Designing a nanobody against competence protein ComFB

This site on competence protein ComFB, from Piscirickettsiaceae, poses a mixed chemical problem. Its largely helical surface carries aromatic and aliphatic side chains alongside charges of both signs, so a binder has to cover nonpolar groups without leaving charged ones cut off from water or a partner.

Target sequence: MSDLESVHNFYEKKVFDEINDNYLKSGLTENQLADMACIALNRIPPKYIRYDIDMSFYMSGQEHHEVEERVKQAVKKAYKKIKKLDDVEE

Starting nanobody (VHH) sequence: QVQLAESGGGLVQAGGSLRLSCAASGRGVSPLAMGWFRQAPGKERDFVAGIEIKSGSTYYADSVKGRFTITRDNYKNTLYLQMDSLKPEDTAVYYCKGLYRDLVTGEFFHVWGQGTLVTVSS

Predicted starting complex, target first:
């Protein structure tokens, strides 16, 4: 397989994990959760890497905290946008 | 707080095998990633293998791919490194490292073990 296939945005898994951990019981459909992920990822400048493990071991504890907060905030804002659109369509 | 304790090091002939263990102890913490590093005399501590706890994804340095296998027993909170086809170049002190989150404070932190010596004779 090509080494290029390992290239990915560090934040993808982080956003998906945040949604799966905290938003599955929010009442949104699977399509709305996917739209929420897109909105959240588009709010975060991408960080392309090959191996997530490098970030785990070489980022400081403070950098890990900053990443967590960045993801939580982006997902929270995405959720609010989806809920606003959902309310209007009703 | 977390303490990591390595074991399983020793002297082995080239071509042989060893299995390292890293037992984790501590309460109120959650592991996020764990791994093995090694330091040969006069050299920097280099990454050997790692595992992401939630996904189970494993990673290996090119120099050990196909020869070393990282695994973790979640029940025992123990990380393993199976080292096969050992070469004299693998001689080093092997260290366990973990990334943890304190469940009370929310803080992220790293922990190192004390190291275990692996010597591979030709």
């Amino acid at each position: 397989m090509s080494d290029l296939e390992s290239v990915h945005n560090f934040y993808e898994k982080k956003v998906f994990d945040e949604i799966n951990d905290n938003y599955l019981k929010s009442g949104l459909t699977e399509n709305q959760l996917a739209d929420m992920a897109c909105i959240a990822l588009n709010r975060i400048p991408p960080k392309y890497i090959r191996y997530d493990i490098d970030m785990s071991f070489y980022m400081s504890g403070q950098e890990h905290h900053e990443v967590e907060e960045r993801v939580k905030q982006a997902v929270k804002k995405a959720y609010k946008k989806i809920k606003k659109l959902d309310d209007v369509e009703e | 707080q977390v303490q990591l304790a390595e074991s399983g090091g020793g002297l082995v002939q080239a071509g042989g095998s060893l299995r390292l263990s890293c037992a984790a102890s501590g309460r109120g913490v959650s592991p996020l990633a764990m791994g093995w590093f090694r330091q040969a005399p006069g050299k920097e501590r280099d990454f050997v293998a790692g595992i992401e706890i939630k996904s189970g994804s494993t990673y290996y340095a090119d120099s050990v791919k196909g020869r070393f296998t990282i695994t973790r027993d979640n029940y025992k909170n123990t990380l393993y490194l199976q080292m096969d086809s050992l070469k004299p170049e693998d001689t080093a002190v092997y260290y366990c490292k973990g990334l943890y989150r304190d469940l009370v404070t929310g803080e992220f932190f790293h922990v190192w073990g004390q190291g275990t010596l692996v010597t591979v004779s030709s």

All structures here, and whether each change helps or hurts binding, are computed predictions that no measurement has checked. Residues are numbered sequentially along each chain, not by an antibody scheme. Each variant makes one replacement in the working design, the best binder so far.

A33L, in CDR1, underperforms the starting design in silico. Alanine only grazes target I53, S56 and F57, whereas leucine rests against all of them. However, binder L99 loses its contact with target S56, and binder H110 loses its hydrogen bond to that residue's backbone. The added bulk may displace its neighbours.

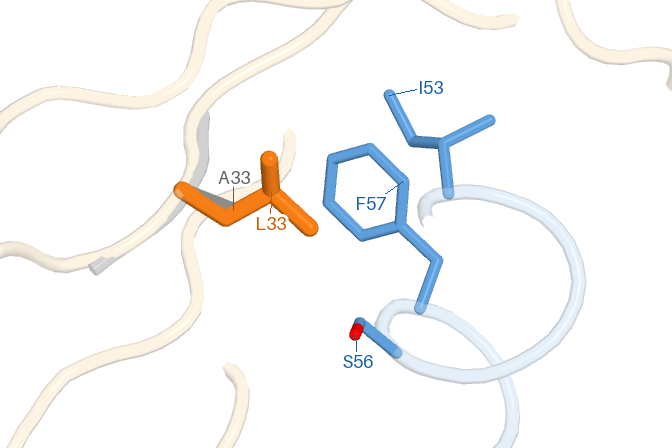
Binder A33L is shown with target I53, S56 and F57, with the old side chain in gray, the new one in orange and the target residues in blue. Throughout, dashed lines are the polar contacts of just the one model drawn; the discussion ignores those that don't recur across predictions.

With F108I, in CDR3, the modelled interaction gets weaker. The phenylalanine ring lies across target G61, H64, H65 and E68, while isoleucine reaches only H64. A broad, flat ring probably covers this stretch of helix better than a smaller, branched chain.

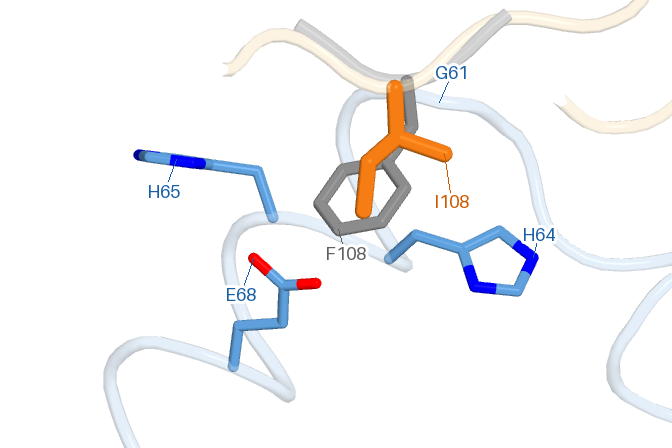
Binder F108I is shown with target G61, H64, H65 and E68.

Y59M, in CDR2, underperforms in silico. Methionine keeps the tyrosine's contacts with target Y51 and I53 and adds target D54. Elsewhere, binder framework residue F47 loses touch with target I53, and binder H110 loses its hydrogen bond. These losses may outweigh the new contact.

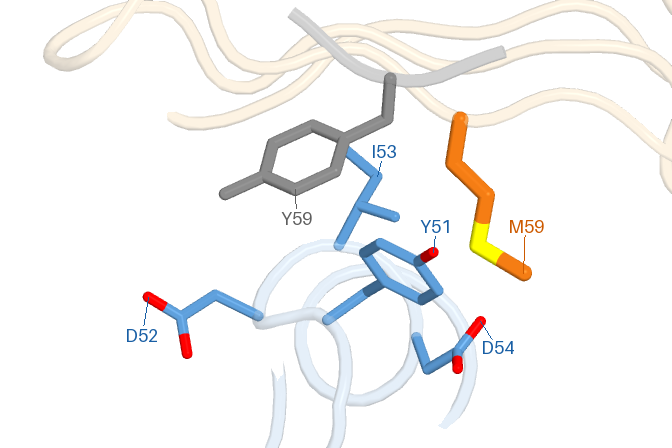
Binder Y59M is shown with target Y51, D52, I53 and D54.

Y59W also weakens the modelled interaction. Tryptophan touches target D52 as well as Y51 and I53, and binder E52 no longer sits close to the like charge of target D52. Both changes look harmless or helpful, so the contacts do not explain the result.

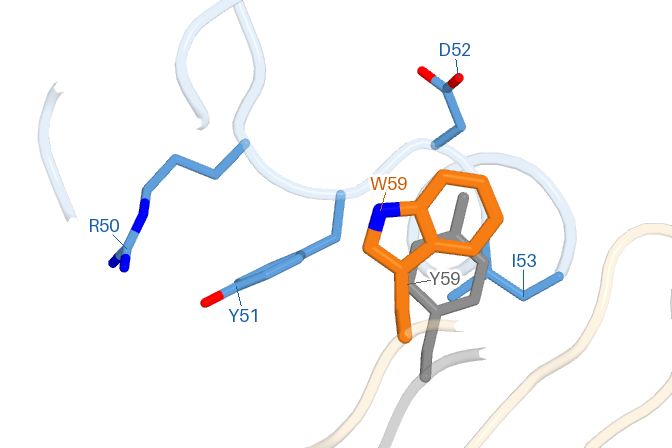
Binder Y59W is shown with target R50, Y51, D52 and I53.

H110L, in CDR3, outperforms the starting design in silico. Histidine lies against target F57 and hydrogen-bonds to the backbone of target S56. Leucine gives up that bond and keeps the ring contact. A nonpolar partner for the ring may be worth more than the bond, since burying a polar group means stripping away its water. H110L enters the working design.

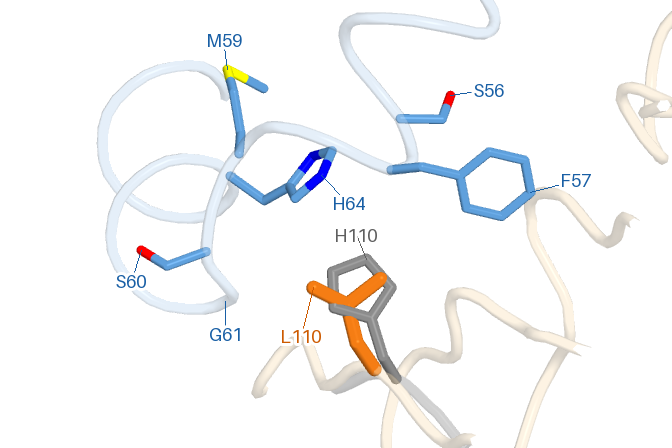
Binder H110L is shown with target S56, F57, M59, S60, G61 and H64.

The modelled interaction gets stronger with R101K, also in CDR3. Arginine and lysine both form a salt bridge with target E68, so the contacts offer no clear reason for the gain. Lysine's compact charged tip might simply fit more easily. R101K is carried forward.

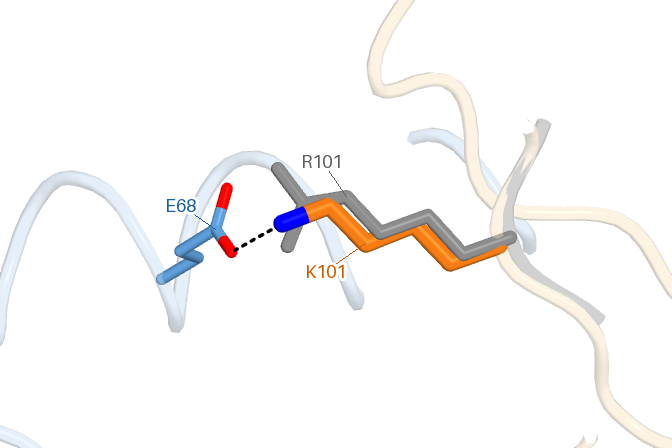
Binder R101K is shown with target E68.

Y59D underperforms the working design in silico. Aspartate still touches target Y51 and I53, but it offers these largely nonpolar side chains a charge in place of a ring. Taken with the methionine and tryptophan variants, this suggests that tyrosine's particular size and shape suit the position.

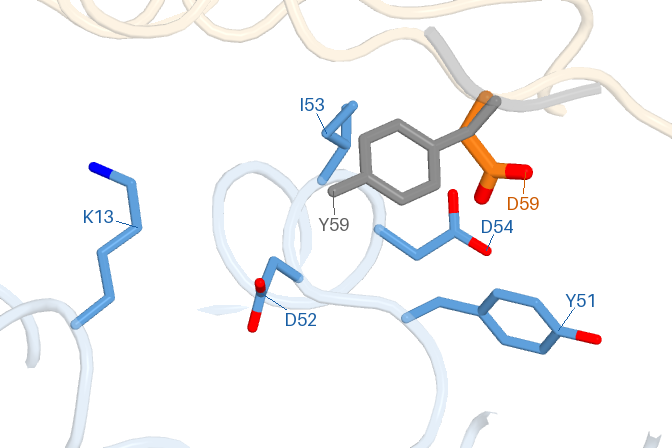
Binder Y59D is shown with target K13, Y51, D52, I53 and D54.

E52I, in CDR2, leaves the modelled interaction about the same. Glutamate forms a salt bridge with target K13 but lies near the negative target D52. Isoleucine removes both the attraction and the repulsion, and rests against target D52 and I53. The effects plausibly cancel, and the working design keeps glutamate.

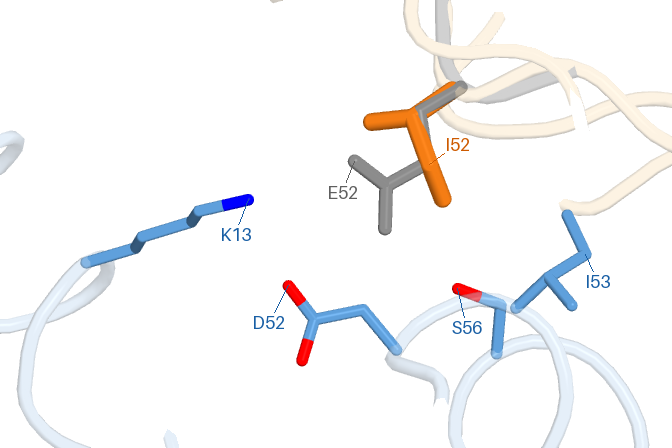
Binder E52I is shown with target K13, D52, I53 and S56.

M34I, in CDR1, performs about level with the working design in silico. Either side chain only brushes target F57, which suggests a small role at the interface. Binder E52 gains a hydrogen bond to target S56 without evident benefit, and methionine stays.

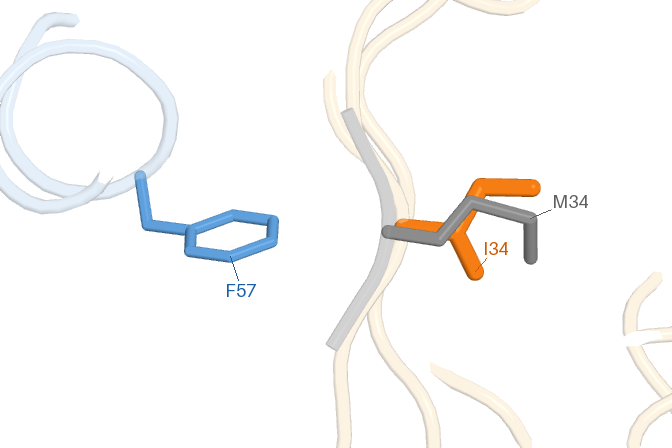
Binder M34I is shown with target F57.

G35V, at the next position, underperforms by a wide margin in silico. Glycine lies just within reach of target F57. The valine variant cannot be placed reliably on the target, so its contacts are unknown. One reading is that the absence of a side chain leaves room for the target's ring.

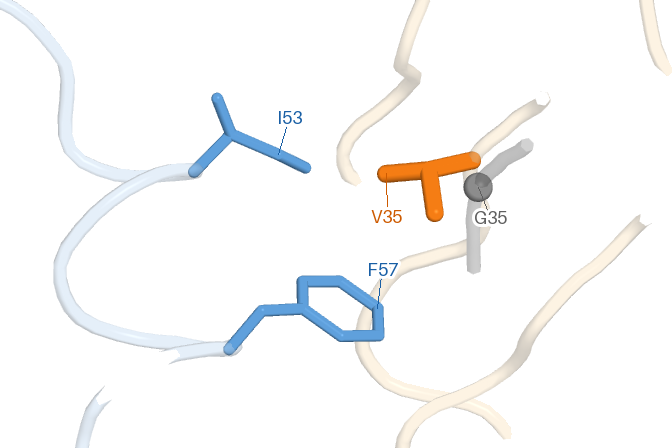
Binder G35V is shown with target I53 and F57.

With L110V, the modelled interaction gets much weaker. Leucine presses against target F57, but valine makes no consistent contact with the target. Valine is one carbon shorter and probably cannot span a gap that both histidine and leucine cross. Nonpolar character appears useful here only with enough reach.

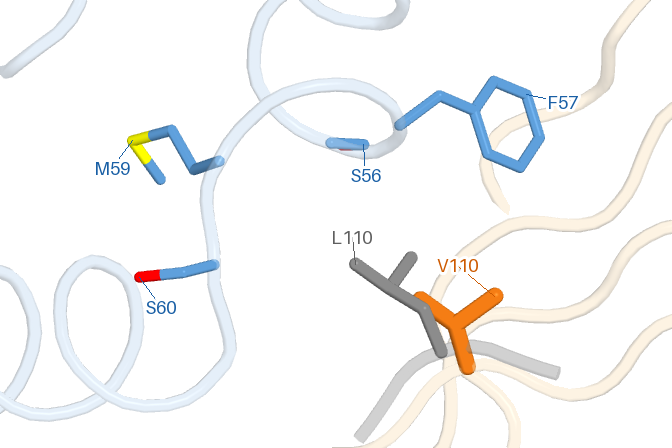
Binder L110V is shown with target S56, F57, M59 and S60.

L99I, in CDR3, greatly underperforms in silico. Isoleucine retains leucine's contacts with target S56 and H64 and adds F57, but binder L110 loses its own contact with that ring. The two side chains are isomers, so shape is the likely cause: branching closer to the backbone may disturb the fit around target F57.

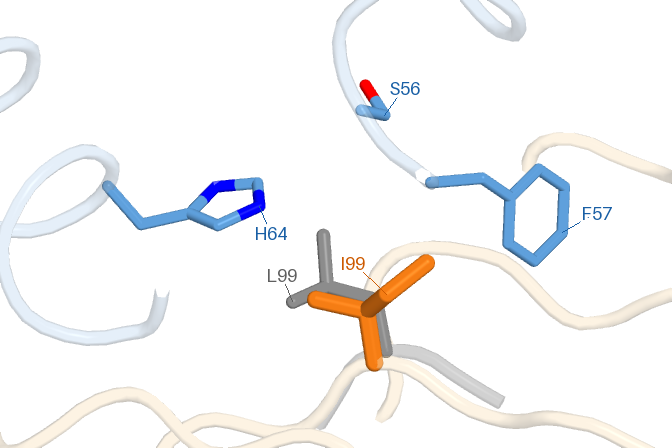
Binder L99I is shown with target S56, F57 and H64.

L99N makes the modelled interaction far weaker too. No dependable bound arrangement emerges to compare with leucine's contacts at target S56 and H64. Asparagine roughly resembles leucine in outline, but its polar amide may be costly to bury here.

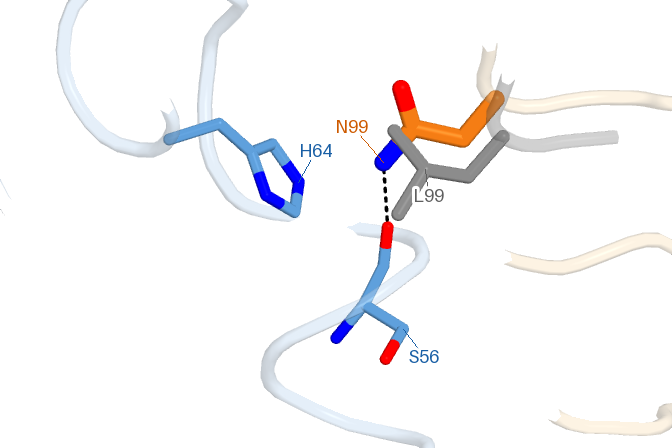
Binder L99N is shown with target S56 and H64.

S55D, in CDR2, outperforms the working design in silico. Serine scarcely reaches target K13, whereas aspartate forms a salt bridge with it. Binder E52 gives up its own bridge to that lysine, escapes the like charge of target D52, touches target I53 and hydrogen-bonds to target S56. The gain may come from pairing the lysine with a better-placed acid while freeing the glutamate for other contacts. S55D joins the working design.

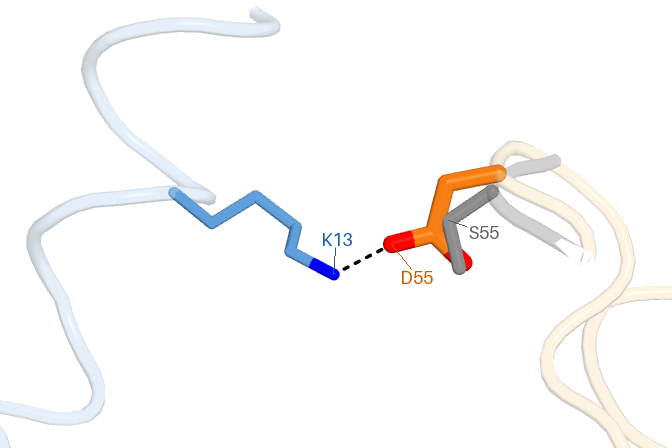
Binder S55D is shown with target K13.

L99E underperforms sharply in silico. Leucine's fit against target S56 and H64 gives way to a complex too uncertain to interpret. Burying a charge is probably unfavorable, and the replacements at this position together suggest a need for both leucine's shape and its nonpolar surface.

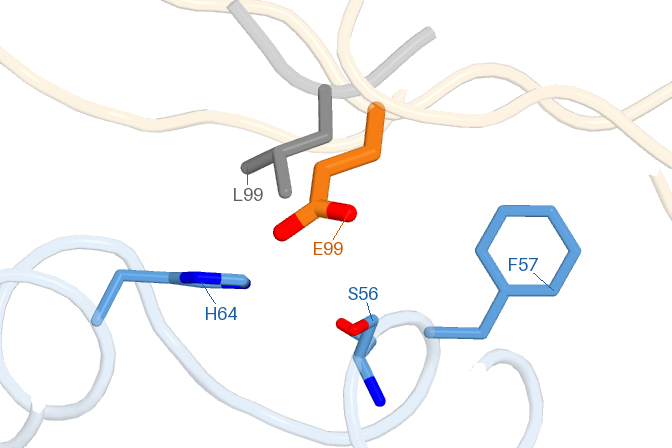
Binder L99E is shown with target S56, F57 and H64.

The modelled interaction gets weaker with K54Y, in CDR2. Lysine lies along target D17 and forms a salt bridge with target D21. Tyrosine keeps the first contact but offers D21 only a hydrogen bond, and binder D55 loses its bridge to target K13. A positive charge seems the better match for these acids, so lysine stays.

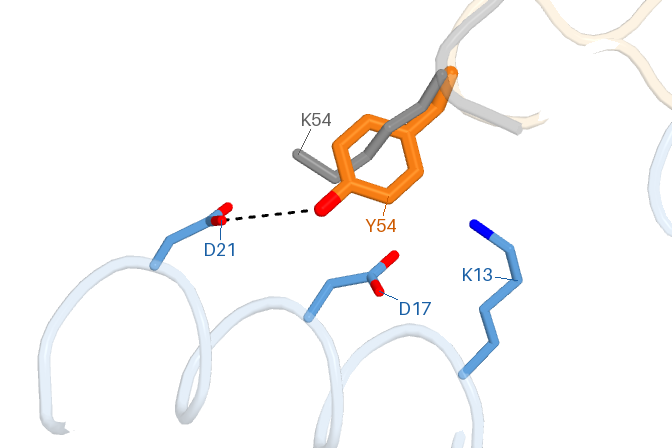
Binder K54Y is shown with target K13, D17 and D21.

The best design overall carries H110L, R101K and S55D. It far outperforms the starting nanobody in silico, and its interface is predicted with confidence.

Final sequence: QVQLAESGGGLVQAGGSLRLSCAASGRGVSPLAMGWFRQAPGKERDFVAGIEIKDGSTYYADSVKGRFTITRDNYKNTLYLQMDSLKPEDTAVYYCKGLYKDLVTGEFFLVWGQGTLVTVSS

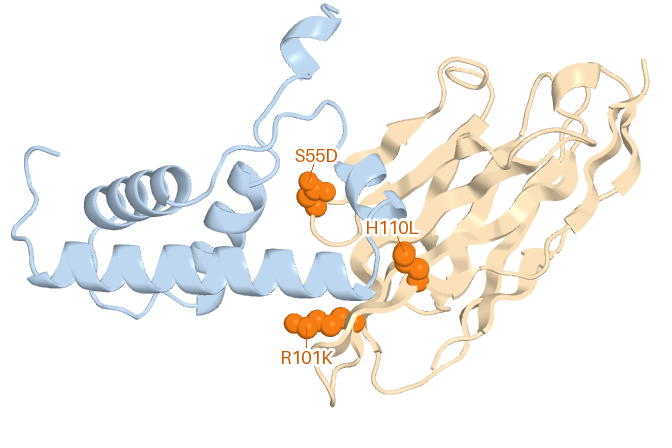
The whole final complex is shown with the target in pale blue, the binder in pale orange and the side chains that differ from the start as orange spheres.

The predictions favor a binder that surrounds target F57 and I53 with closely fitted, mostly nonpolar surfaces. Binder A33, F37, F47, K97 and L110 meet target F57, with K97 also hydrogen-bonding to its backbone, although F37, F47 and K97 are never varied. On the binder, the preferred side chains are small ones at 33 and 35, leucines at 99 and 110, tyrosine at 59 against target Y51 and I53, and phenylalanine at 108 across the helix bearing target H64.

Around this core, the predictions favor complementary charges: binder K54 for target D21, binder D55 for target K13, and binder K101 for target E68. Binder positions 34 and 52 tolerate isoleucine without gain. The changes to avoid, on this computed evidence, are added bulk at binder 33 or 35, branching near the backbone at 99 or 110, polar groups at 99, replacement of the rings at 59 and 108, and loss of the positive charge at 54.